Reshaping a nanobody against a SurA N-terminal domain-containing protein

A helical glutamine, polar at its tip but with a stem that nonpolar side chains can lean on, stands out at this site on a SurA N-terminal domain-containing protein from Microlunatus. The binder is a nanobody, numbered sequentially along its chain, with binding loops CDR1, CDR2 and CDR3. All structures and binding effects here are computed rather than measured, and may be mistaken.

Target sequence: MRPRFPAAPQRRLRLAATTVALLAVGLTAGCGDASPSVAAYVDGTTITSKQLDAAVAGVGSTVQEGQQVSPQAVLDAMVHGVIADHIAAKNNIVVTDAERGAALQGSNLEPLVSVPGAAEVAYDVADQQIVAQKIGPQPYLDQVAQQKVTLNPRYGVLDEQQKLIITDQSGSLAQPASPSPTPTP

Starting nanobody: EVQLVESGGGLVQAGDSLRLSCTASGRTLSNSNMAWFRQAPGKEREFVSVIIRSIGITDYADSVRGRFSISADSAKNTVYLQMNSLKPEDTAVYYCAVRTGLPSGDYVLEEEYDHWGQGTQVTVSS

That glutamine is the target's Gln129, initially contacted by the binder's Leu29 and Asn31. In each round a script makes one or more swaps in the incumbent, the best design so far. Swapped residues always belong to the binder.

1. Q: CDR1's Asn31 lies against the target's Val125 and hydrogen-bonds to Gln129. What follows from changing asparagine 31 to phenylalanine? A: Predicted affinity decreases, and the starting design stays. The variant cannot be placed reliably, so its contacts are unknown. The ring cannot reproduce the amide's hydrogen bond and may fit poorly in this version of the interface.

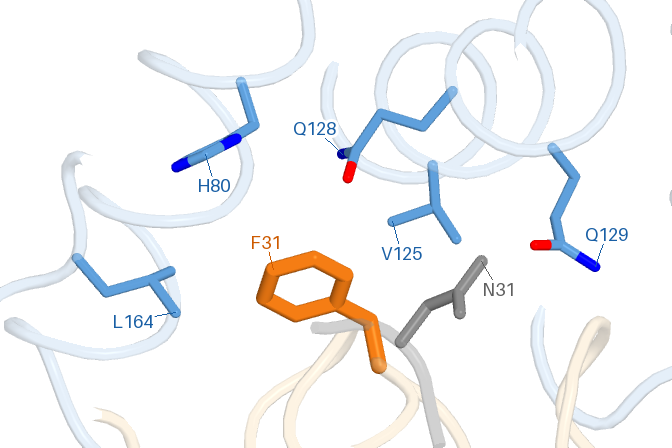
Asparagine 31 to phenylalanine, overlaid on the earlier pose near the target's Val125, Gln128 and Gln129, with the old side chain gray, the new one orange and target residues blue. The close-ups each come from a single predicted structure, whose polar contacts are dashed; only those that persist from model to model count as bonds in the text.

2. Q: In CDR3, Leu102 touches the target's Ala103 and Leu104. How does leucine 102 to isoleucine fare? A: It is a better predicted binder and becomes the incumbent. The pose shifts, and Ile102 meets the target's Ala103, Val125 and Gln129, while the binder's Ile55 gains the target's Val59. Isoleucine is just as hydrophobic but branches nearer the backbone, a shape that probably suits this hollow between helices.

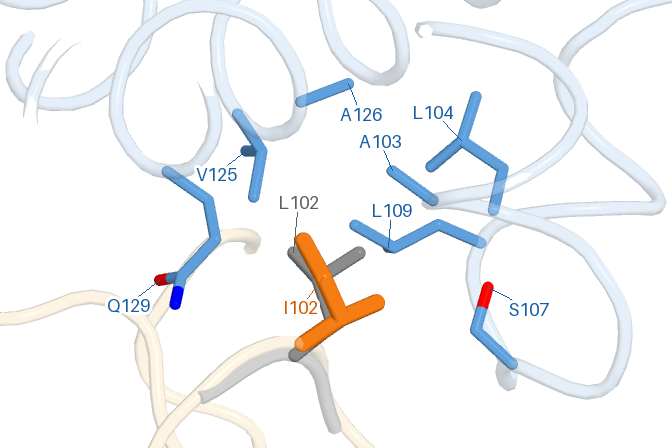
Leucine 102 to isoleucine among the target's Ala103, Leu104, Val125 and Gln129.

3. Q: CDR3's Gly101 grazes the target's Gln129, and Gly105 skims its Gly106, Ser107 and Asn108. What about glycine 101 to leucine with glycine 105 to isoleucine? A: Predicted affinity is far lower, and both swaps are dropped. No dependable pose emerges. Bulky side chains may crowd the loop or block a bend that glycine allows, though either swap could be responsible.

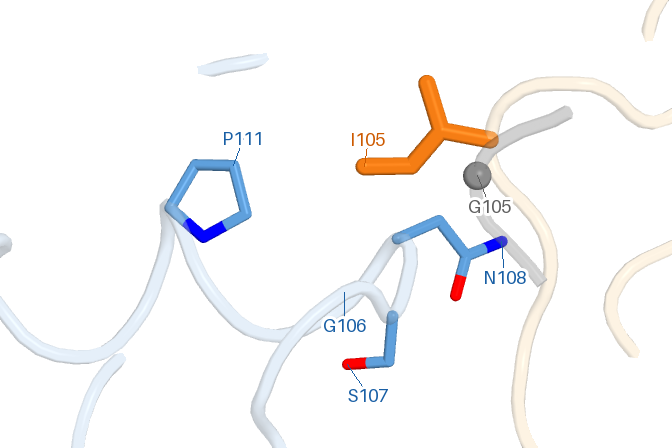
Glycine 105 to isoleucine, overlaid on the earlier pose beside the target's Gly106, Ser107 and Asn108.

4. Q: CDR2's Gly56 sits loosely by the target's Gln68, Val69, Ser70 and Ala73. CDR3's Pro103 touches the target's Leu109 and forms a backbone hydrogen bond with Asn108. What do glycine 56 to proline and proline 103 to isoleucine do? A: Predicted affinity decreases sharply, so the incumbent stands. The binder's placement is too uncertain to read. Adding a proline to one loop and removing one from another could distort either backbone.

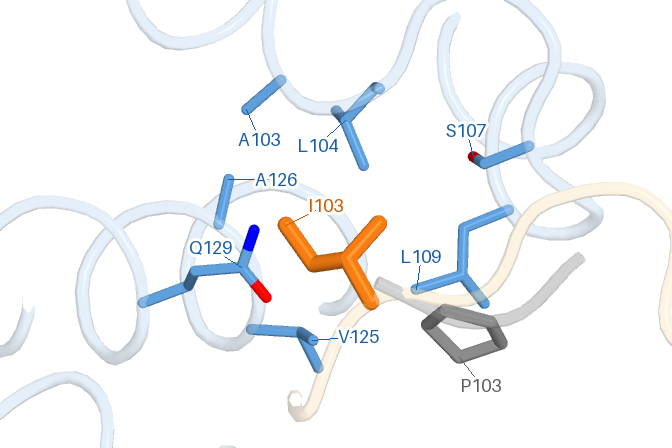
Proline 103 to isoleucine, with the target's Leu104, Ser107 and Leu109.

5. Q: CDR1's Leu29 now touches the target's Gln129, Ala132, Tyr140 and Leu141, and Asn31 its Val125. CDR2's Ile57 meets the target's Val63 and Gln67. What comes of leucine 29 to tyrosine, asparagine 31 to phenylalanine and isoleucine 57 to valine? A: Predicted affinity increases, and all three carry forward. In a shifted pose, Tyr29 keeps the target's Gln129 and Ala132, Phe31 spreads over Val125, Gln128 and Gln129, and Val57 retains its predecessor's partners. The rings plausibly cover the helix face well, but no single swap can claim the gain. Phe31 hurt in round 1, so its surroundings seem to matter: Ile102 is now present, and Asn31 had already lost its hydrogen bond.

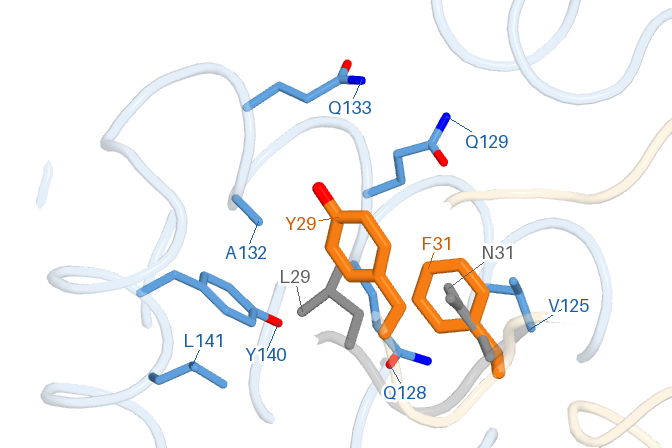
Leucine 29 to tyrosine and asparagine 31 to phenylalanine, along the target's Val125, Gln128, Gln129 and Ala132.

6. Q: Tyr29 rests on the target's Gln129 and Ala132. In CDR3, Ser104 brushes the target's Gly106 to Asn108, and Gly105 hydrogen-bonds through its backbone to Gly106 and Asn108. How do tyrosine 29 to phenylalanine, serine 104 to alanine and glycine 105 to serine compare? A: Predicted affinity is essentially unchanged, and the incumbent stays. Phe29 lies against the target's Ala132, Pro137, Tyr140 and Leu141, Ala104 remains peripheral, and Ser105 bonds to the target's Gly106. These modest changes appear tolerated, unless their effects cancel.

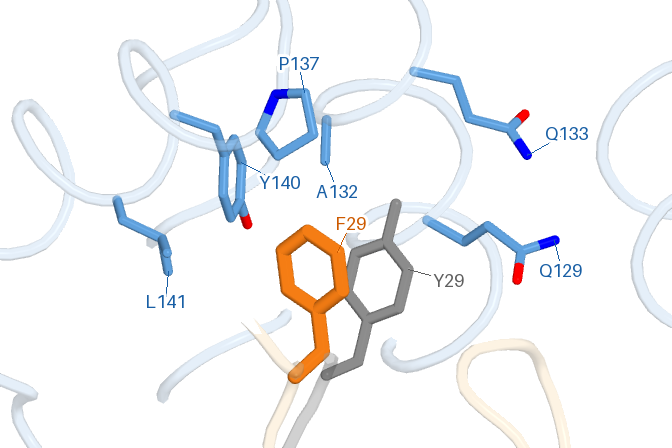
Tyrosine 29 to phenylalanine near the target's Ala132, Pro137, Tyr140 and Leu141.

7. Q: Neither Arg99 nor Thr100 in CDR3 keeps steady contact with the target. What happens with arginine 99 to lysine and threonine 100 to glutamate? A: The result is a better predicted binder and the new incumbent. Neither new residue engages the target. Elsewhere, the framework's Ala75 gains the target's Asp159, and Tyr29 loses the target's Ala132. The contacts do not explain the gain; an effect on loop shape or charge is possible.

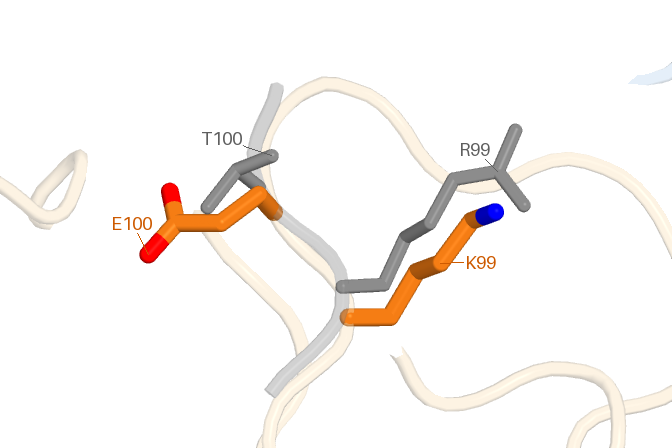
Arginine 99 to lysine and threonine 100 to glutamate, with no target residue near enough to draw.

8. Q: Tyr29 leans on the target's Gln129, and CDR2's Ser54 on its Val125. Where do tyrosine 29 to arginine and serine 54 to asparagine lead? A: Predicted affinity is lower, and neither is kept. Asn54 still meets the target's Val125, but Arg29 only grazes Leu141. The pose moves, taking Phe31 off the target's Val125 and Gln128. A flexible, charged side chain may anchor CDR1 less well than a ring, although Asn54 could share the blame.

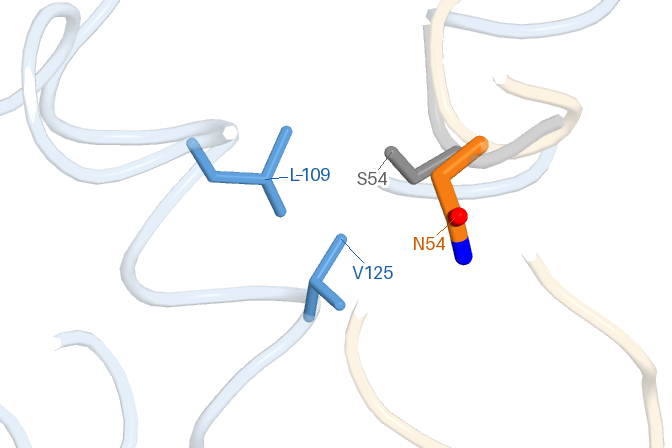
Serine 54 to asparagine beside the target's Leu109 and Val125.

9. Q: In CDR2, Val57 touches the target's Val63, Gln67 and Val69, while Asp59 just reaches Gln67. What is the effect of valine 57 to glutamine with aspartate 59 to glutamine? A: This is a poorer predicted binder, so the incumbent holds. Gln57 keeps the target's Val63 and hydrogen-bonds to Gln67 but loses Val69. The binder's Gln59 also settles against Gln67. An exposed hydrogen bond competes with water and may not repay the lost nonpolar contact; removing the aspartate's charge could matter too.

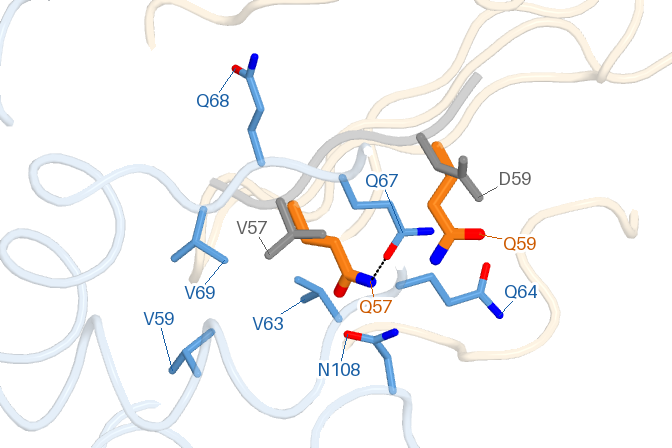
Valine 57 to glutamine and aspartate 59 to glutamine, by the target's Val63, Gln67 and Val69.

10. Q: CDR1's Arg27 contacts the target's Pro137, and CDR2's Ile52 its Asn108. What do arginine 27 to isoleucine and isoleucine 52 to arginine bring? A: Predicted affinity is higher, and the pair joins the incumbent. Ile27 only skims the target's Leu141, and Arg52 its Asn108 and Leu109. However, the binder's Thr28 takes over the target's Pro137, and Tyr29 regains Ala132. The benefit may be indirect, through a reseated CDR1.

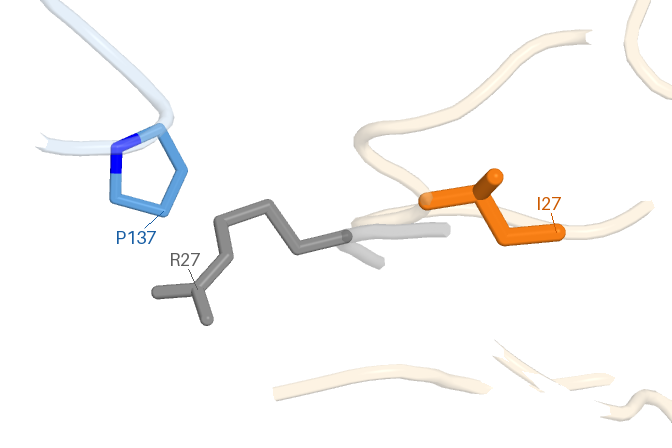
Arginine 27 to isoleucine near the target's Pro137.

11. Q: Ile102 now nestles among the target's Ala103, Leu104, Leu109, Ala126 and Gln129, with a backbone hydrogen bond to Gln129. How does isoleucine 102 to lysine fare? A: Predicted affinity decreases greatly, and the swap is discarded. Lys102 gives up those contacts for a hydrogen bond to the backbone of the target's Ala102. The pose shifts, and the binder's Ile55 loses its backbone bond with the target's Ser70. A charged tip is probably too costly to bury in this largely nonpolar hollow.

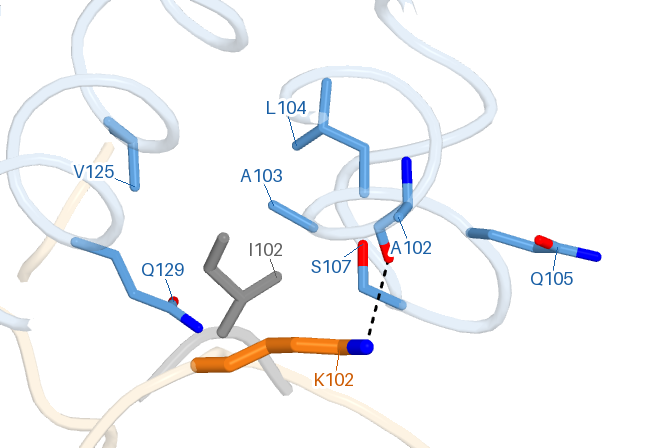
Isoleucine 102 to lysine, with the target's Ala102, Ala103, Leu104 and Gln129.

12. Q: Phe31 covers the target's Val125 and Gln128, while Arg52 lightly meets its Asn108 and Leu109. What about phenylalanine 31 to isoleucine with arginine 52 to leucine? A: The variant is a much poorer predicted binder and is set aside. Ile31 finds no lasting partner, Leu52 brushes the target's Asn108, and Tyr29 leaves its Gln129. Hydrophobicity without the ring's reach may not suffice at position 31, though the second swap clouds the inference.

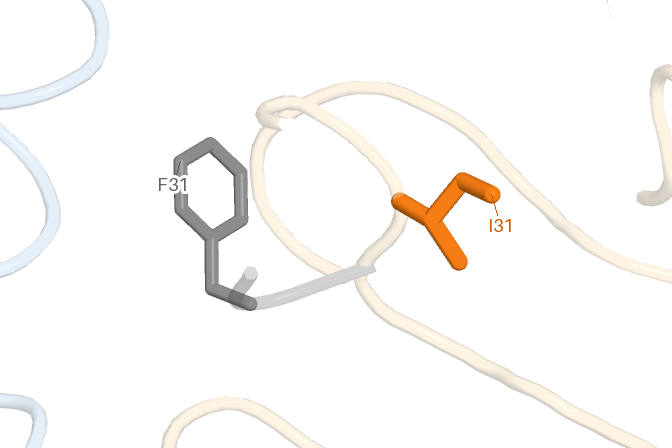
Phenylalanine 31 to isoleucine, with the old binder overlaid on the new pose and no target residue near enough to draw.

13. Q: With Phe31 still on the target's Val125 and Gln128, what does phenylalanine 31 to asparagine do alone? A: Predicted affinity is much lower, so Phe31 stays. Asn31 hardly reaches either partner, and CDR2 loses its hold on the target's Val69 and Ser70. This single swap shows that the ring, unhelpful in round 1, matters in the present design, probably by bracing the pose against the helix.

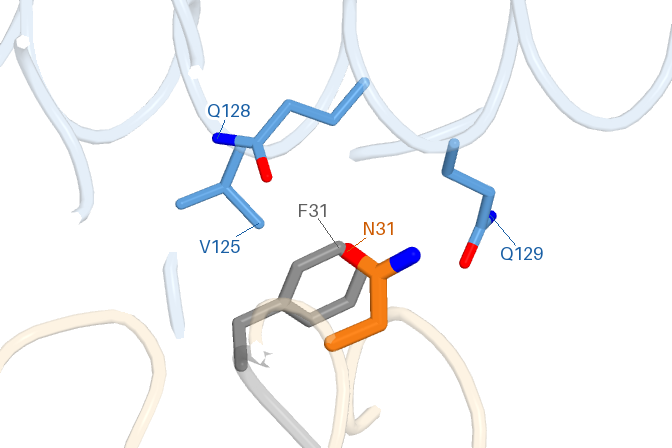
Phenylalanine 31 to asparagine beside the target's Val125, Gln128 and Gln129.

14. Q: Tyr29 touches the target's Gln129 and Ala132, Ile102 fills the hollow by its Leu104 and Leu109, and CDR3's Tyr107 grazes its Gln64 and Gln67. What follows from tyrosine 29 to leucine, isoleucine 102 to alanine and tyrosine 107 to leucine? A: Predicted affinity decreases steeply, and none is retained. In a shifted pose, Leu29 has no stable contact, Ala102 only skims the target's Ser107, Leu109 and Gln129, and Leu107 brushes its Asn108. Alanine likely leaves the hollow underfilled, but the three effects cannot be separated.

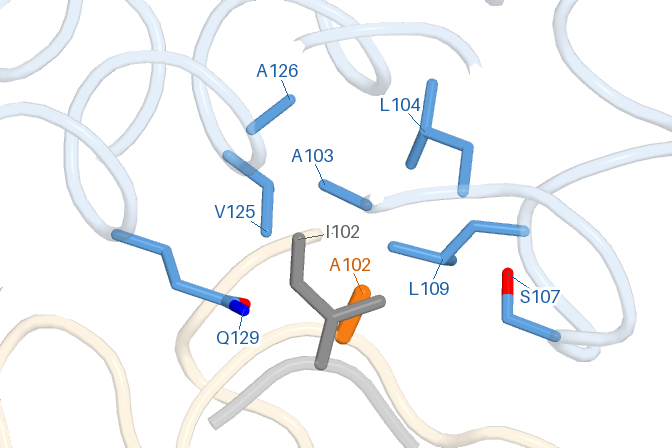
Isoleucine 102 to alanine among the target's Ala103, Leu104, Leu109 and Gln129.

15. Q: CDR1's Thr28 rests on the target's Pro137, and Phe31 on its Val125 and Gln128. How do threonine 28 to isoleucine and phenylalanine 31 to asparagine turn out? A: They give a far poorer predicted binder, leaving the incumbent in place. Ile28 makes no steady contact, and Asn31 keeps only the target's Val125. The binder's Ser30 gains a hydrogen bond to the target's Gln128, evidently too little compensation. Given round 13, losing the ring could be explanation enough.

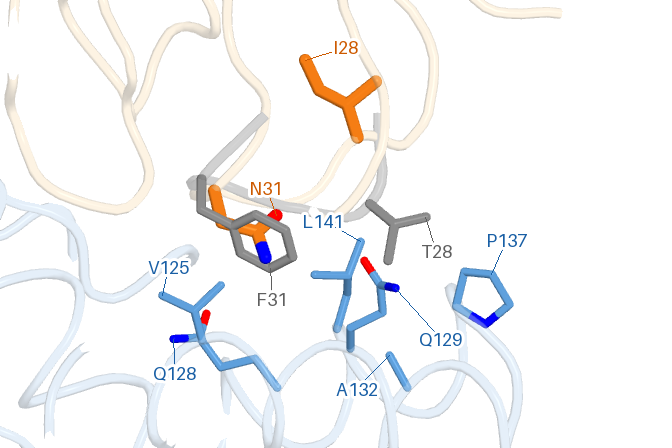
Threonine 28 to isoleucine and phenylalanine 31 to asparagine, near the target's Val125, Gln128 and Pro137.

The best design is the incumbent from round 10, a far better predicted binder than the start, with a confidently modelled interface. It carries Ile27, Tyr29, Phe31, Arg52, Val57, Lys99, Glu100 and Ile102.

Final nanobody: EVQLVESGGGLVQAGDSLRLSCTASGITYSFSNMAWFRQAPGKEREFVSVIRRSIGVTDYADSVRGRFSISADSAKNTVYLQMNSLKPEDTAVYYCAVKEGIPSGDYVLEEEYDHWGQGTQVTVSS

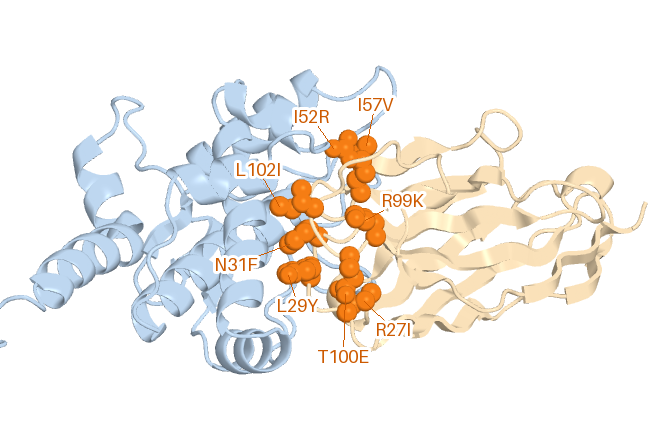
The final complex, with the target pale blue, the binder pale orange and side chains that differ from the start as orange spheres.

For this target, the predictions favor a branched hydrophobic residue at binder position 102, isoleucine being the best tried, to fill the hollow lined by the target's Ala103, Leu104, Leu109, Ala126 and Gln129. With the rest of this design in place, they favor phenylalanine at 31 over the target's Val125 and Gln128. Less firmly, they favor a ring at 29 by the target's Ala132 and a nonpolar residue at 57 by its Val69.

Backbone hydrogen bonds complete the modelled interface: the binder's Ile55 with the target's Ser70, Pro103 and Gly105 with its Asn108, and Ala75 with its Gln162. Lysine at 102 and asparagine in place of the established Phe31 are clearly disfavored. On evidence from combined swaps only, the predictions also argue against alanine at 102, arginine at 29, bulk at 101 and 105, and adding proline at 56 while removing it from 103.